# Tuning a minibinder against an archease, mutation by mutation

The target is an archease domain-containing protein, or possibly one domain of it, from an unclassified Candidatus Omnitrophota bacterium.

Target sequence: MKPYELIDHTADIGIKVYGKDLAELFKNAAFAMFDIIADLSSLKNSVTVDIKKDAPNSEELLVAWLDELLYNFYTKGLIFSQFEIVDLNDSHITAKAFGRHIGENRSRLKTEIKAVTYHELKIENKNNIWQTQLIFDV

Starting minibinder, 94 residues: DLAEAFLREFTREAYEEFRRAAREFLRNPGEDRAEWTSGNITIKVMRNEETGEYYLQYQVRDSNGRPVGAKIVPVDLDENFTYEDLRRAIRRSQ

Modelled complex:
């Protein structure tokens, strides 16, 4: 099963994300976001960032998770391609993100993501597959 | 429109709180981000530690507390920024 797929959207980038459980959904969403931001092929990770976030529900938690990763991109020039979920429920995530400084690899940058939006965001379990749409403002 | 929704809530009173927080952030080069909330709006300021460039994320929630959205924009942040400068930057982000 593919971790995500692009969907038709006008000026923004939309994806549909899948996972066998909520943890895989969150990892696949994070991977998809950075796969949009940069060419991740053949890059070796050298940095680990610990992330802890709280939110009132799983949709806001997903956005908080992605926003924290995006902030690390904006403030530290980090791109991430691998993730480990340490603890996850509807209101809390503790995770590790594995990545590297973009550094001299700035030619790999593809799309600037300005926001992770709440548009059409609804985490659902359909036929034992967790899924959601995500729309990025670019 | 997110910018318009934010700007309706971004009063001079909210700006004065932001201004104090932003000046504190500017005086502390060890911090790469700061965040504060006034009513239904949240502003987060970020500094890229390699380039020295500043970014602002603005967020707004509706009257029921539900998120409307958020957006990151570049900003020229220094001790002399004004309310109108910030409003203009947010409007141009549309």
């Amino acid at each position: 099963m593919k971790p995500y797929e692009l969907i038709d959207h006008t000026a923004d980038i939309g994806i549909k994300v899948y996972g066998k459980d909520l943890a895989e959904l969150f990892k696949n969403a994070a991977f998809a976001m950075f796969d949009i931001i940069a060419d991740l092929s053949s890059l070796k990770n050298s940095v680990t960032v610990d992330i802890k976030k709280d939110a009132p529900n799983s949709e806001e938690l997903l956005v908080a998770w992605l926003d924290e990763l995006l902030y690390n991109f904006y403030t530290k020039g980090l791109i991430f391609s691998q993730f480990e979920i340490v603890d996850l429920n509807d209101s809390h995530i503790t995770a590790k993100a594995f990545g590297r400084h973009i550094g001299e690899n700035r030619s790999r940058l593809k799309t600037e993501i300005k926001a992770v939006t709440y548009h059409e965001l609804k985490i659902e379990n359909k036929n034992n597959i967790w899924q959601t749409q995500l729309i990025f403002d670019v | 429109d997110l910018a318009e929704a934010f700007l309706r809530e971004f009063t001079r009173e909210a700006y004065e709180e932001f201004r104090r927080a932003a000046r504190e952030f500017l005086r502390n080069p060890g911090e790469d981000r700061a965040e504060w909330t006034s009513g239904n709006i949240t502003i987060k300021v970020m500094r890229n530690e390699e380039t020295g460039e500043y970014y602002l994320q603005y967020q707004v929630r509706d009257s029921n507390g539900r998120p409307v959205g958020a957006k990151i924009v570049p900003v020229d942040l220094d001790e002399n920024f004004t309310y109108e400068d910030l409003r203009r930057a947010i409007r141009r982000s549309q």

The site includes a helix bearing the target's E60, D67, L70, Y71, Y74, T75 and K76, strand residues K114 to V116 and D137, and a stretch around H101 and G103. Every structure and every change in binding here comes from computation, and none from experiment. Mutations are to the binder, and each candidate is compared with the working design, the best one so far.

## Candidate 1: I72V

I72V is predicted to impair binding. On the binder's fourth strand, I72 pairs its backbone with the target's K114 and rests against L70 and Y74. Valine keeps the pairing and Y74 but falls short of L70, so the missing carbon probably costs some hydrophobic packing.

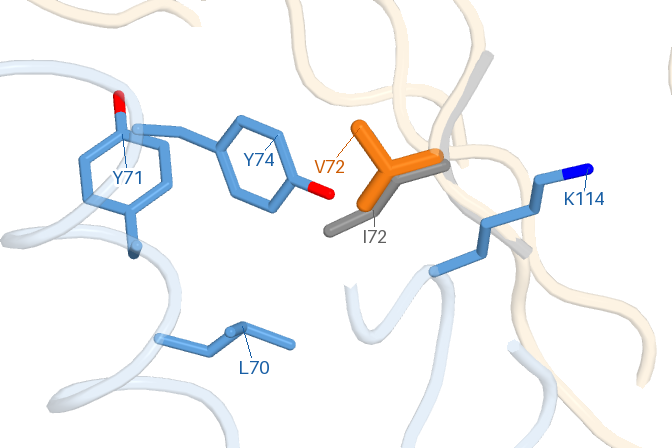
I72V near the target's L70, Y74 and K114, with the old side chain gray, the new one orange and target residues blue. Only one of the repeated predictions is pictured each time, with dashes for its possible hydrogen bonds; only those that persist from model to model count as bonds in the text.

## Candidate 2: D32L + P67L

D32L + P67L underperforms in silico. Both are loop positions. Leucine at 32 still touches the target's K76 but gives up the salt bridge to it and the contact with T75. Leucine at 67 keeps the target's Y118 and loses E60. A new salt bridge from binder K44 to target D67 does not compensate, and either mutation could be responsible.

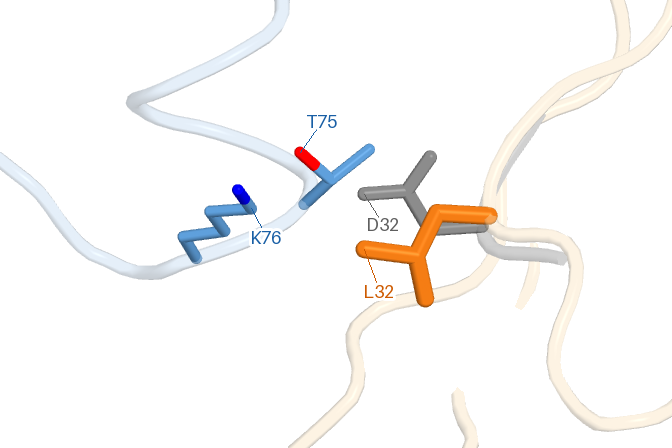
D32L beside the target's T75 and K76.

## Candidate 3: Y55E + Q57A

With Y55E + Q57A, the modelled interaction gets much weaker, and the binder can no longer be placed reliably. On the third strand, Y55 lay against the target's Y74, while Q57 only grazed D67. Trading an aromatic partner for a charge is the likelier culprit, though the mutations are not separated.

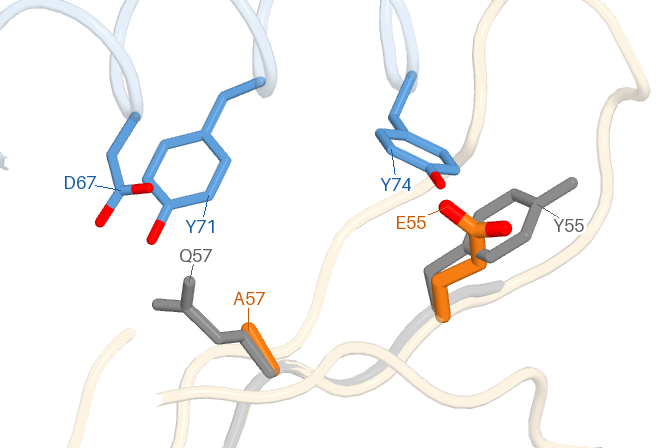
Y55E + Q57A laid onto the earlier design's pose, with the target's D67, Y71 and Y74.

## Candidate 4: R61H

R61H ranks worse. The third-strand arginine forms a salt bridge with the target's E60, whereas histidine, shorter and mostly neutral, makes no lasting contact. That loss plausibly outweighs a new contact between binder D32 and target Y71.

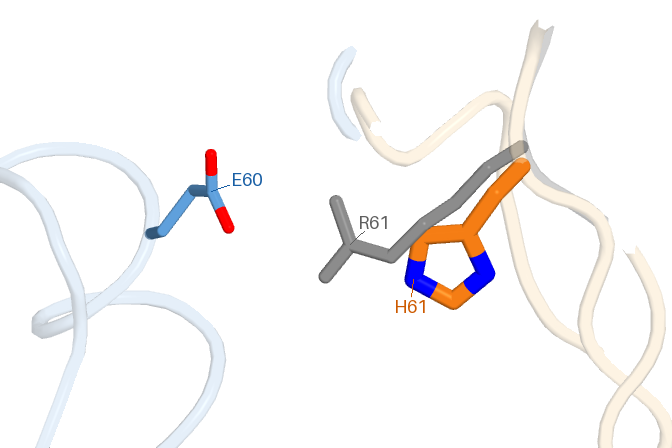
R61H and the target's E60.

## Candidate 5: M46R + E49K

M46R + E49K is computed to be highly unfavorable, leaving no dependable model of the complex. M46, on the second strand, sat against the target's Y71 and T75. E49, in the following loop, had a backbone hydrogen bond to T75 and a salt bridge to K76. Burying a charge at 46 and facing K76 with another lysine could both hurt.

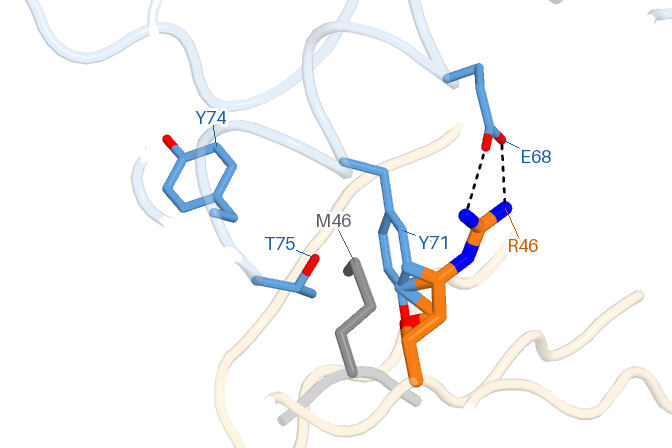
M46R among the target's E68, Y71, Y74 and T75.

## Candidate 6: N48F

N48F ranks far worse, and its binding mode is uncertain. The second-strand asparagine hydrogen bonds to the backbone of the target's Y74, near the end of the helix. Phenylalanine cannot make that bond and may also be too bulky for the space.

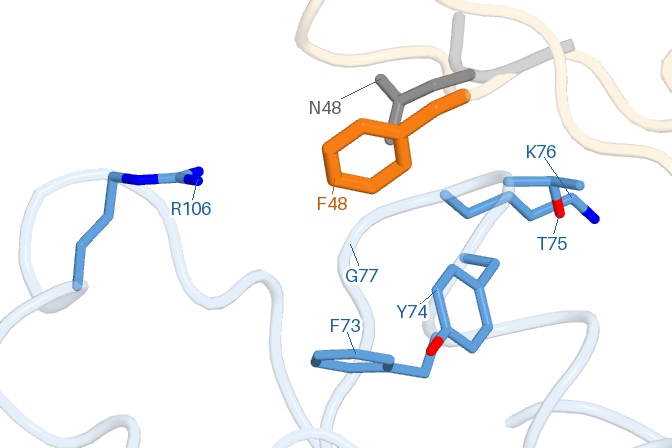
N48F beside the target's F73 to G77 and R106.

## Candidate 7: K71F

The modelled interaction weakens with K71F. On the fourth strand, lysine touches the target's K114 and forms a salt bridge with D137. Phenylalanine touches both and adds A115, but has no charge, which suggests that the bridge is worth more than extra packing.

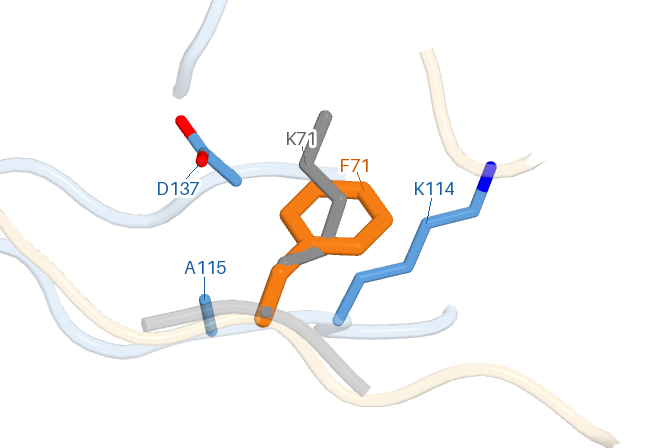
K71F with the target's K114, A115 and D137.

## Candidate 8: P67H + I72P

P67H + I72P is predicted to impair binding severely, and no trustworthy placement emerges. P67 had rested on the target's E60 and Y118. Proline at 72 lacks the backbone NH used in strand pairing, so it may break the link to K114, although histidine could share the blame.

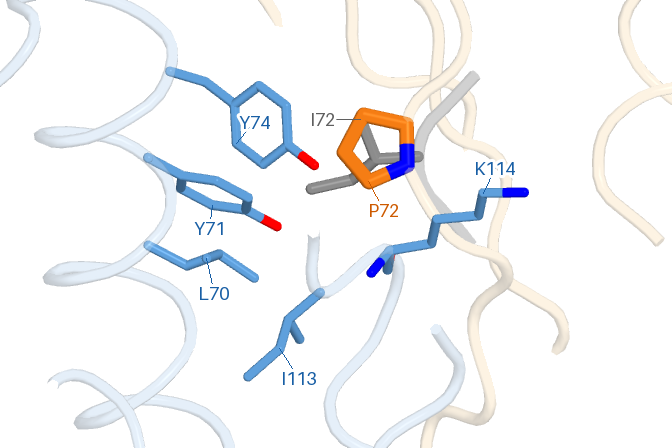
I72P laid onto the earlier design's pose, near the target's L70, Y74 and K114.

## Candidate 9: E49K + R61H

E49K + R61H underperforms in silico, with the binder's position left in doubt. The pair removes the charges that met the target's K76 and E60. R61H was already unfavorable alone but kept a defined placement, hinting that the charge reversal at 49 is disruptive.

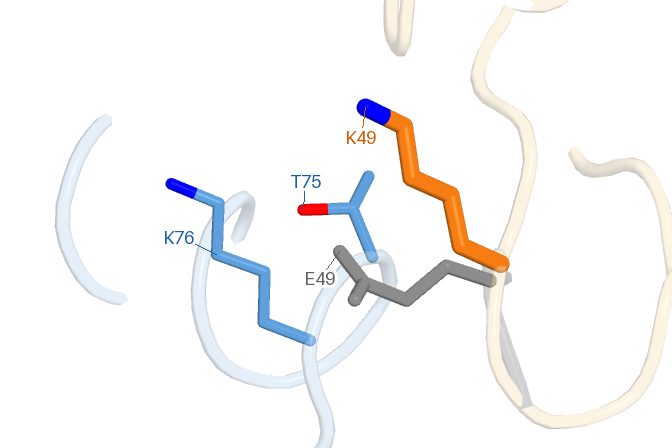
E49K next to the target's T75 and K76.

## Candidate 10: D32T + A70Y

D32T + A70Y is predicted to improve binding and becomes the working design. On the fourth strand, alanine only brushed the target's A115. Tyrosine lies against D67, A115 and V116, hydrogen bonding to D67 and the V116 backbone. T32 keeps T75 and trades the K76 salt bridge for a hydrogen bond to Y71.

Elsewhere, binder K44 and Q57 engage D67, while I72 slips off L70. Filling the space at 70 looks like the main gain, but neither mutation is tested alone.

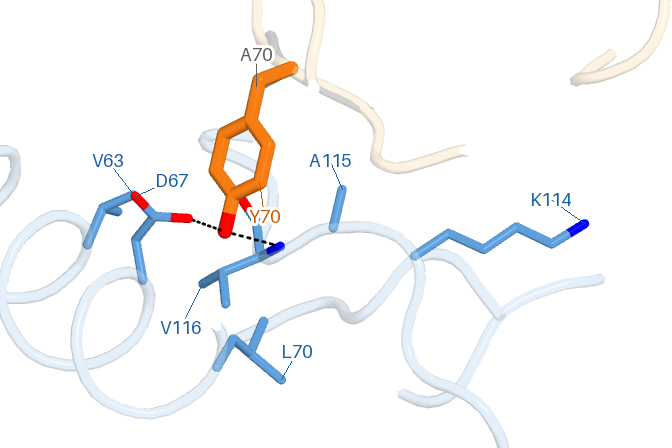
A70Y among the target's D67, L70, A115 and V116.

## Candidate 11: R33S

R33S outperforms the working design in silico and is carried forward. The first-strand arginine had a salt bridge to the target's E68 and touched Y71, but also sat near the positive K53. Serine removes that likely repulsion and hydrogen bonds to Y71 while staying against it.

The interface also shifts: binder K44 meets Y71, N48 settles against Y74, and E50 bonds to the G103 backbone. These gains apparently outweigh the lost salt bridges, which include K44 to D67 and R61 to E60.

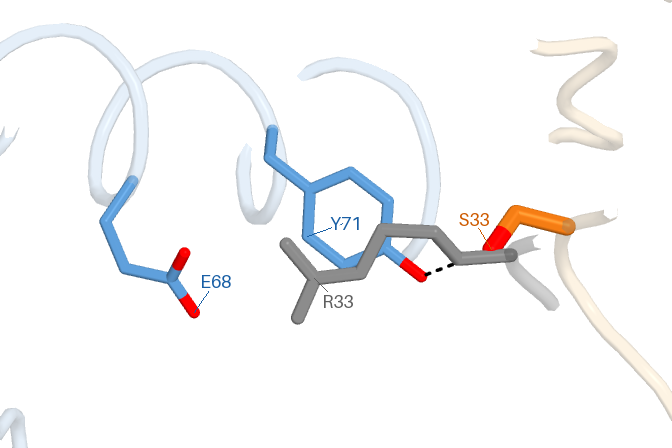
R33S with the target's E68 and Y71.

## Candidate 12: R19K + E50F

R19K + E50F is computed to be unfavorable. Position 19, on the second helix, stays clear of the target either way. Loop residue E50 touches the target's G77 and hydrogen bonds to H101 and the G103 backbone. Phenylalanine merely leans on G103, so the lost polar contacts are the probable cause.

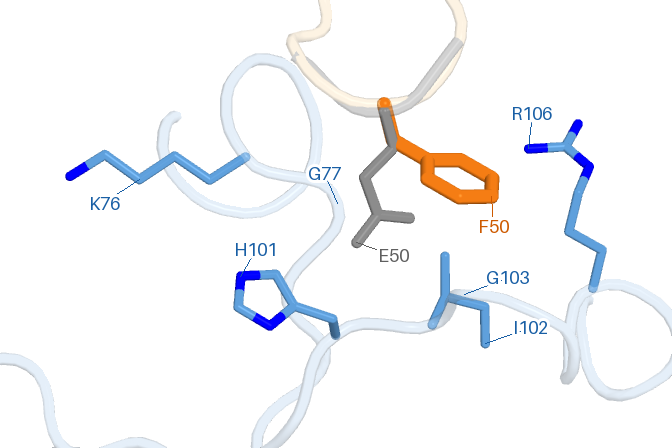
E50F near the target's G77, H101 and G103.

## Candidate 13: R47Q + E50K

R47Q + E50K ranks worse. Second-strand position 47 only skims the target with either residue. Lysine at 50 cannot accept hydrogen bonds as glutamate does and finds no stable partner, while binder N48 loses its packing against Y74. Position 50 again seems the more important change.

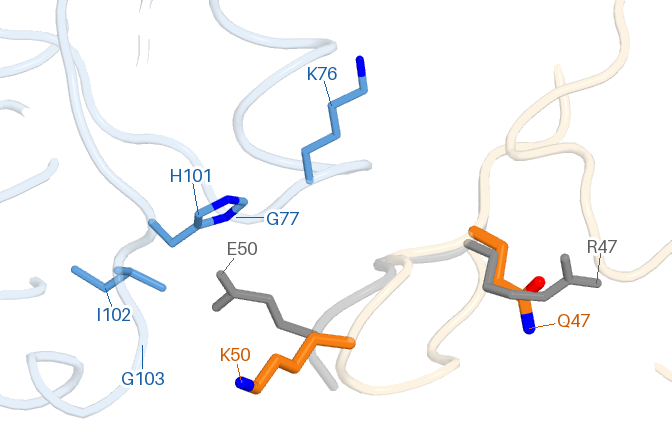
R47Q + E50K with the target's K76, G77, H101 and G103.

## Candidate 14: E50T + Y70F

Under E50T + Y70F, the modelled interaction gets weaker. Threonine appears too short to reach the partners of E50. Phenylalanine nestles among the target's V63, D67, L70 and V116, but without a hydroxyl it loses the hydrogen bonds to D67 and V116. Binder R61 regains E60 and K71 touches A115, while K44 and N48 lose packing on the target's tyrosines. Either mutation could explain the drop.

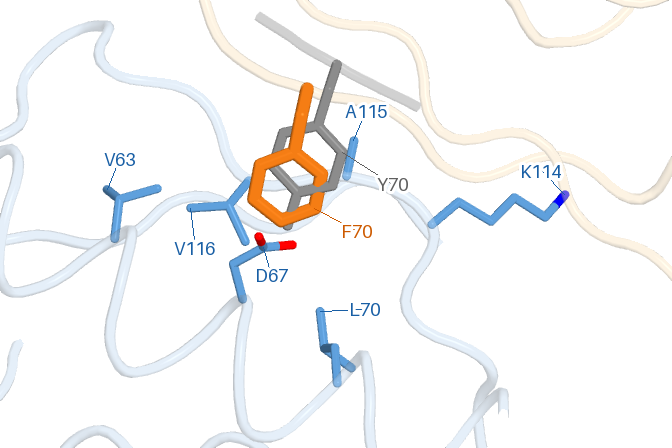
Y70F among the target's V63, D67, L70 and V116.

## Candidate 15: K44M + Q59R

K44M + Q59R is computed to be favorable, and both mutations join the working design. On the second strand, methionine keeps lysine's contact with the target's Y71 without carrying a charge. On the third, arginine forms a salt bridge with D67, where glutamine had no persistent contact. Both changes make chemical sense, and their shares are unknown.

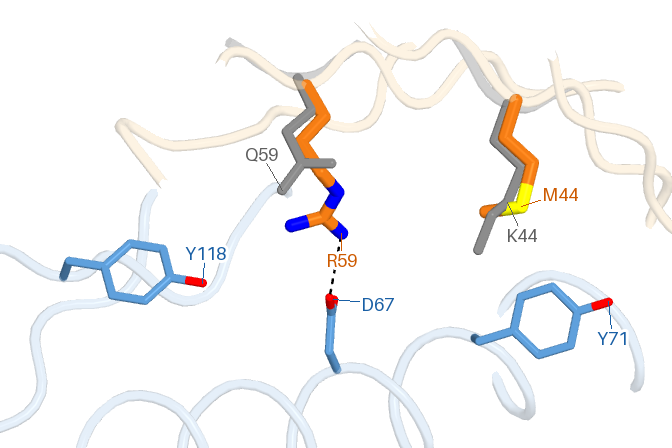
K44M + Q59R with the target's D67, Y71 and Y118.

## Candidate 16: M46I

M46I underperforms by a wide margin in silico. Methionine now spans the target's Y71, Y74 and T75, whereas isoleucine loses Y71. Both are hydrophobic, so shape probably matters: the shorter, branched side chain seems unable to reach both rings.

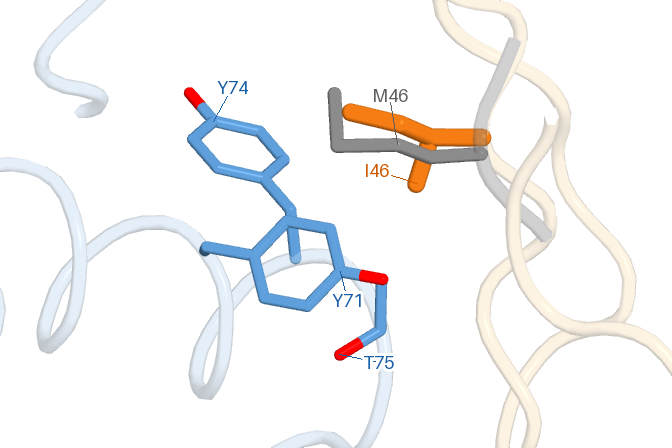
M46I against the target's Y71, Y74 and T75.

## Candidate 17: R88E

R88E leaves predicted binding essentially unchanged and is not kept. Neither residue engages the target from this spot on the third helix, which fits the indifference to a charge reversal.

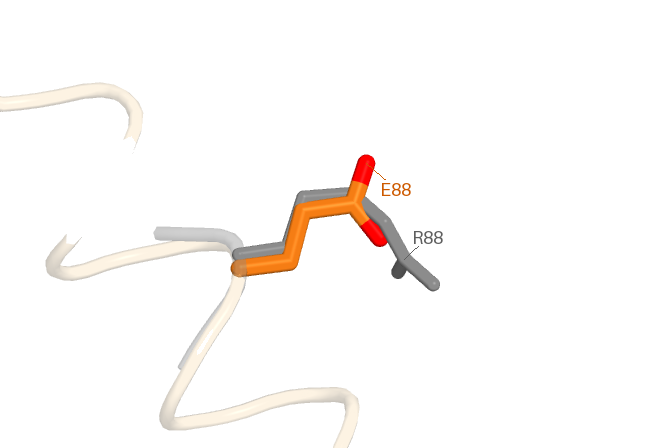
R88E, with no target residue close enough to be drawn.

## What this target wants

The best design is candidate 15, carrying D32T + R33S + K44M + Q59R + A70Y. It ranks far better than the start, and its interface is predicted with confidence.

Final sequence: DLAEAFLREFTREAYEEFRRAAREFLRNPGETSAEWTSGNITIMVMRNEETGEYYLQYRVRDSNGRPVGYKIVPVDLDENFTYEDLRRAIRRSQ

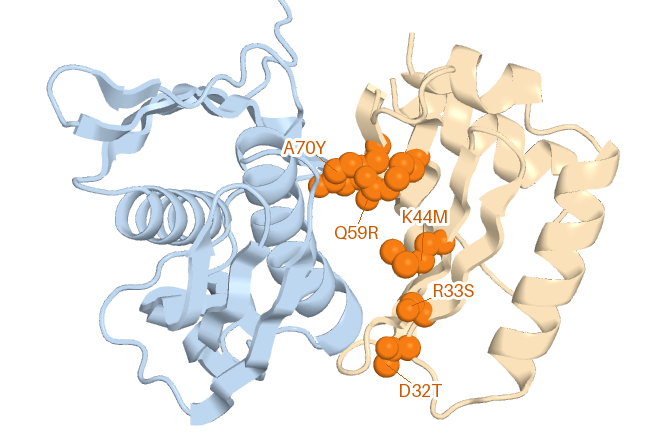
The final complex, with the target pale blue, the binder pale orange and side chains that differ from the start as orange spheres.

The predictions favor covering the target's Y71 and Y74 with well-fitted side chains: methionine at binder position 46, isoleucine at 72 and, on evidence from paired mutations, methionine at 44 and tyrosine at 55. Small polar residues at 32 and 33 suit the edge of this patch.

Around it, they favor specific polar partners. Binder N48 and E50 bond to the target's Y74 backbone and H101–G103 region, Y70 reaches D67 and V116, and R59 and K71 meet the acidic D67 and D137. Backbone hydrogen bonds from 49 to T75 and from 72 to K114 complete the fit.

The models argue against shortening 46 or 72 and against replacing the polar groups at 48, 50 or 71 with phenylalanine. Proline at 72, a charge at 46 or 55, and lysine at 49 or 50 also look risky, though each appears only alongside another mutation.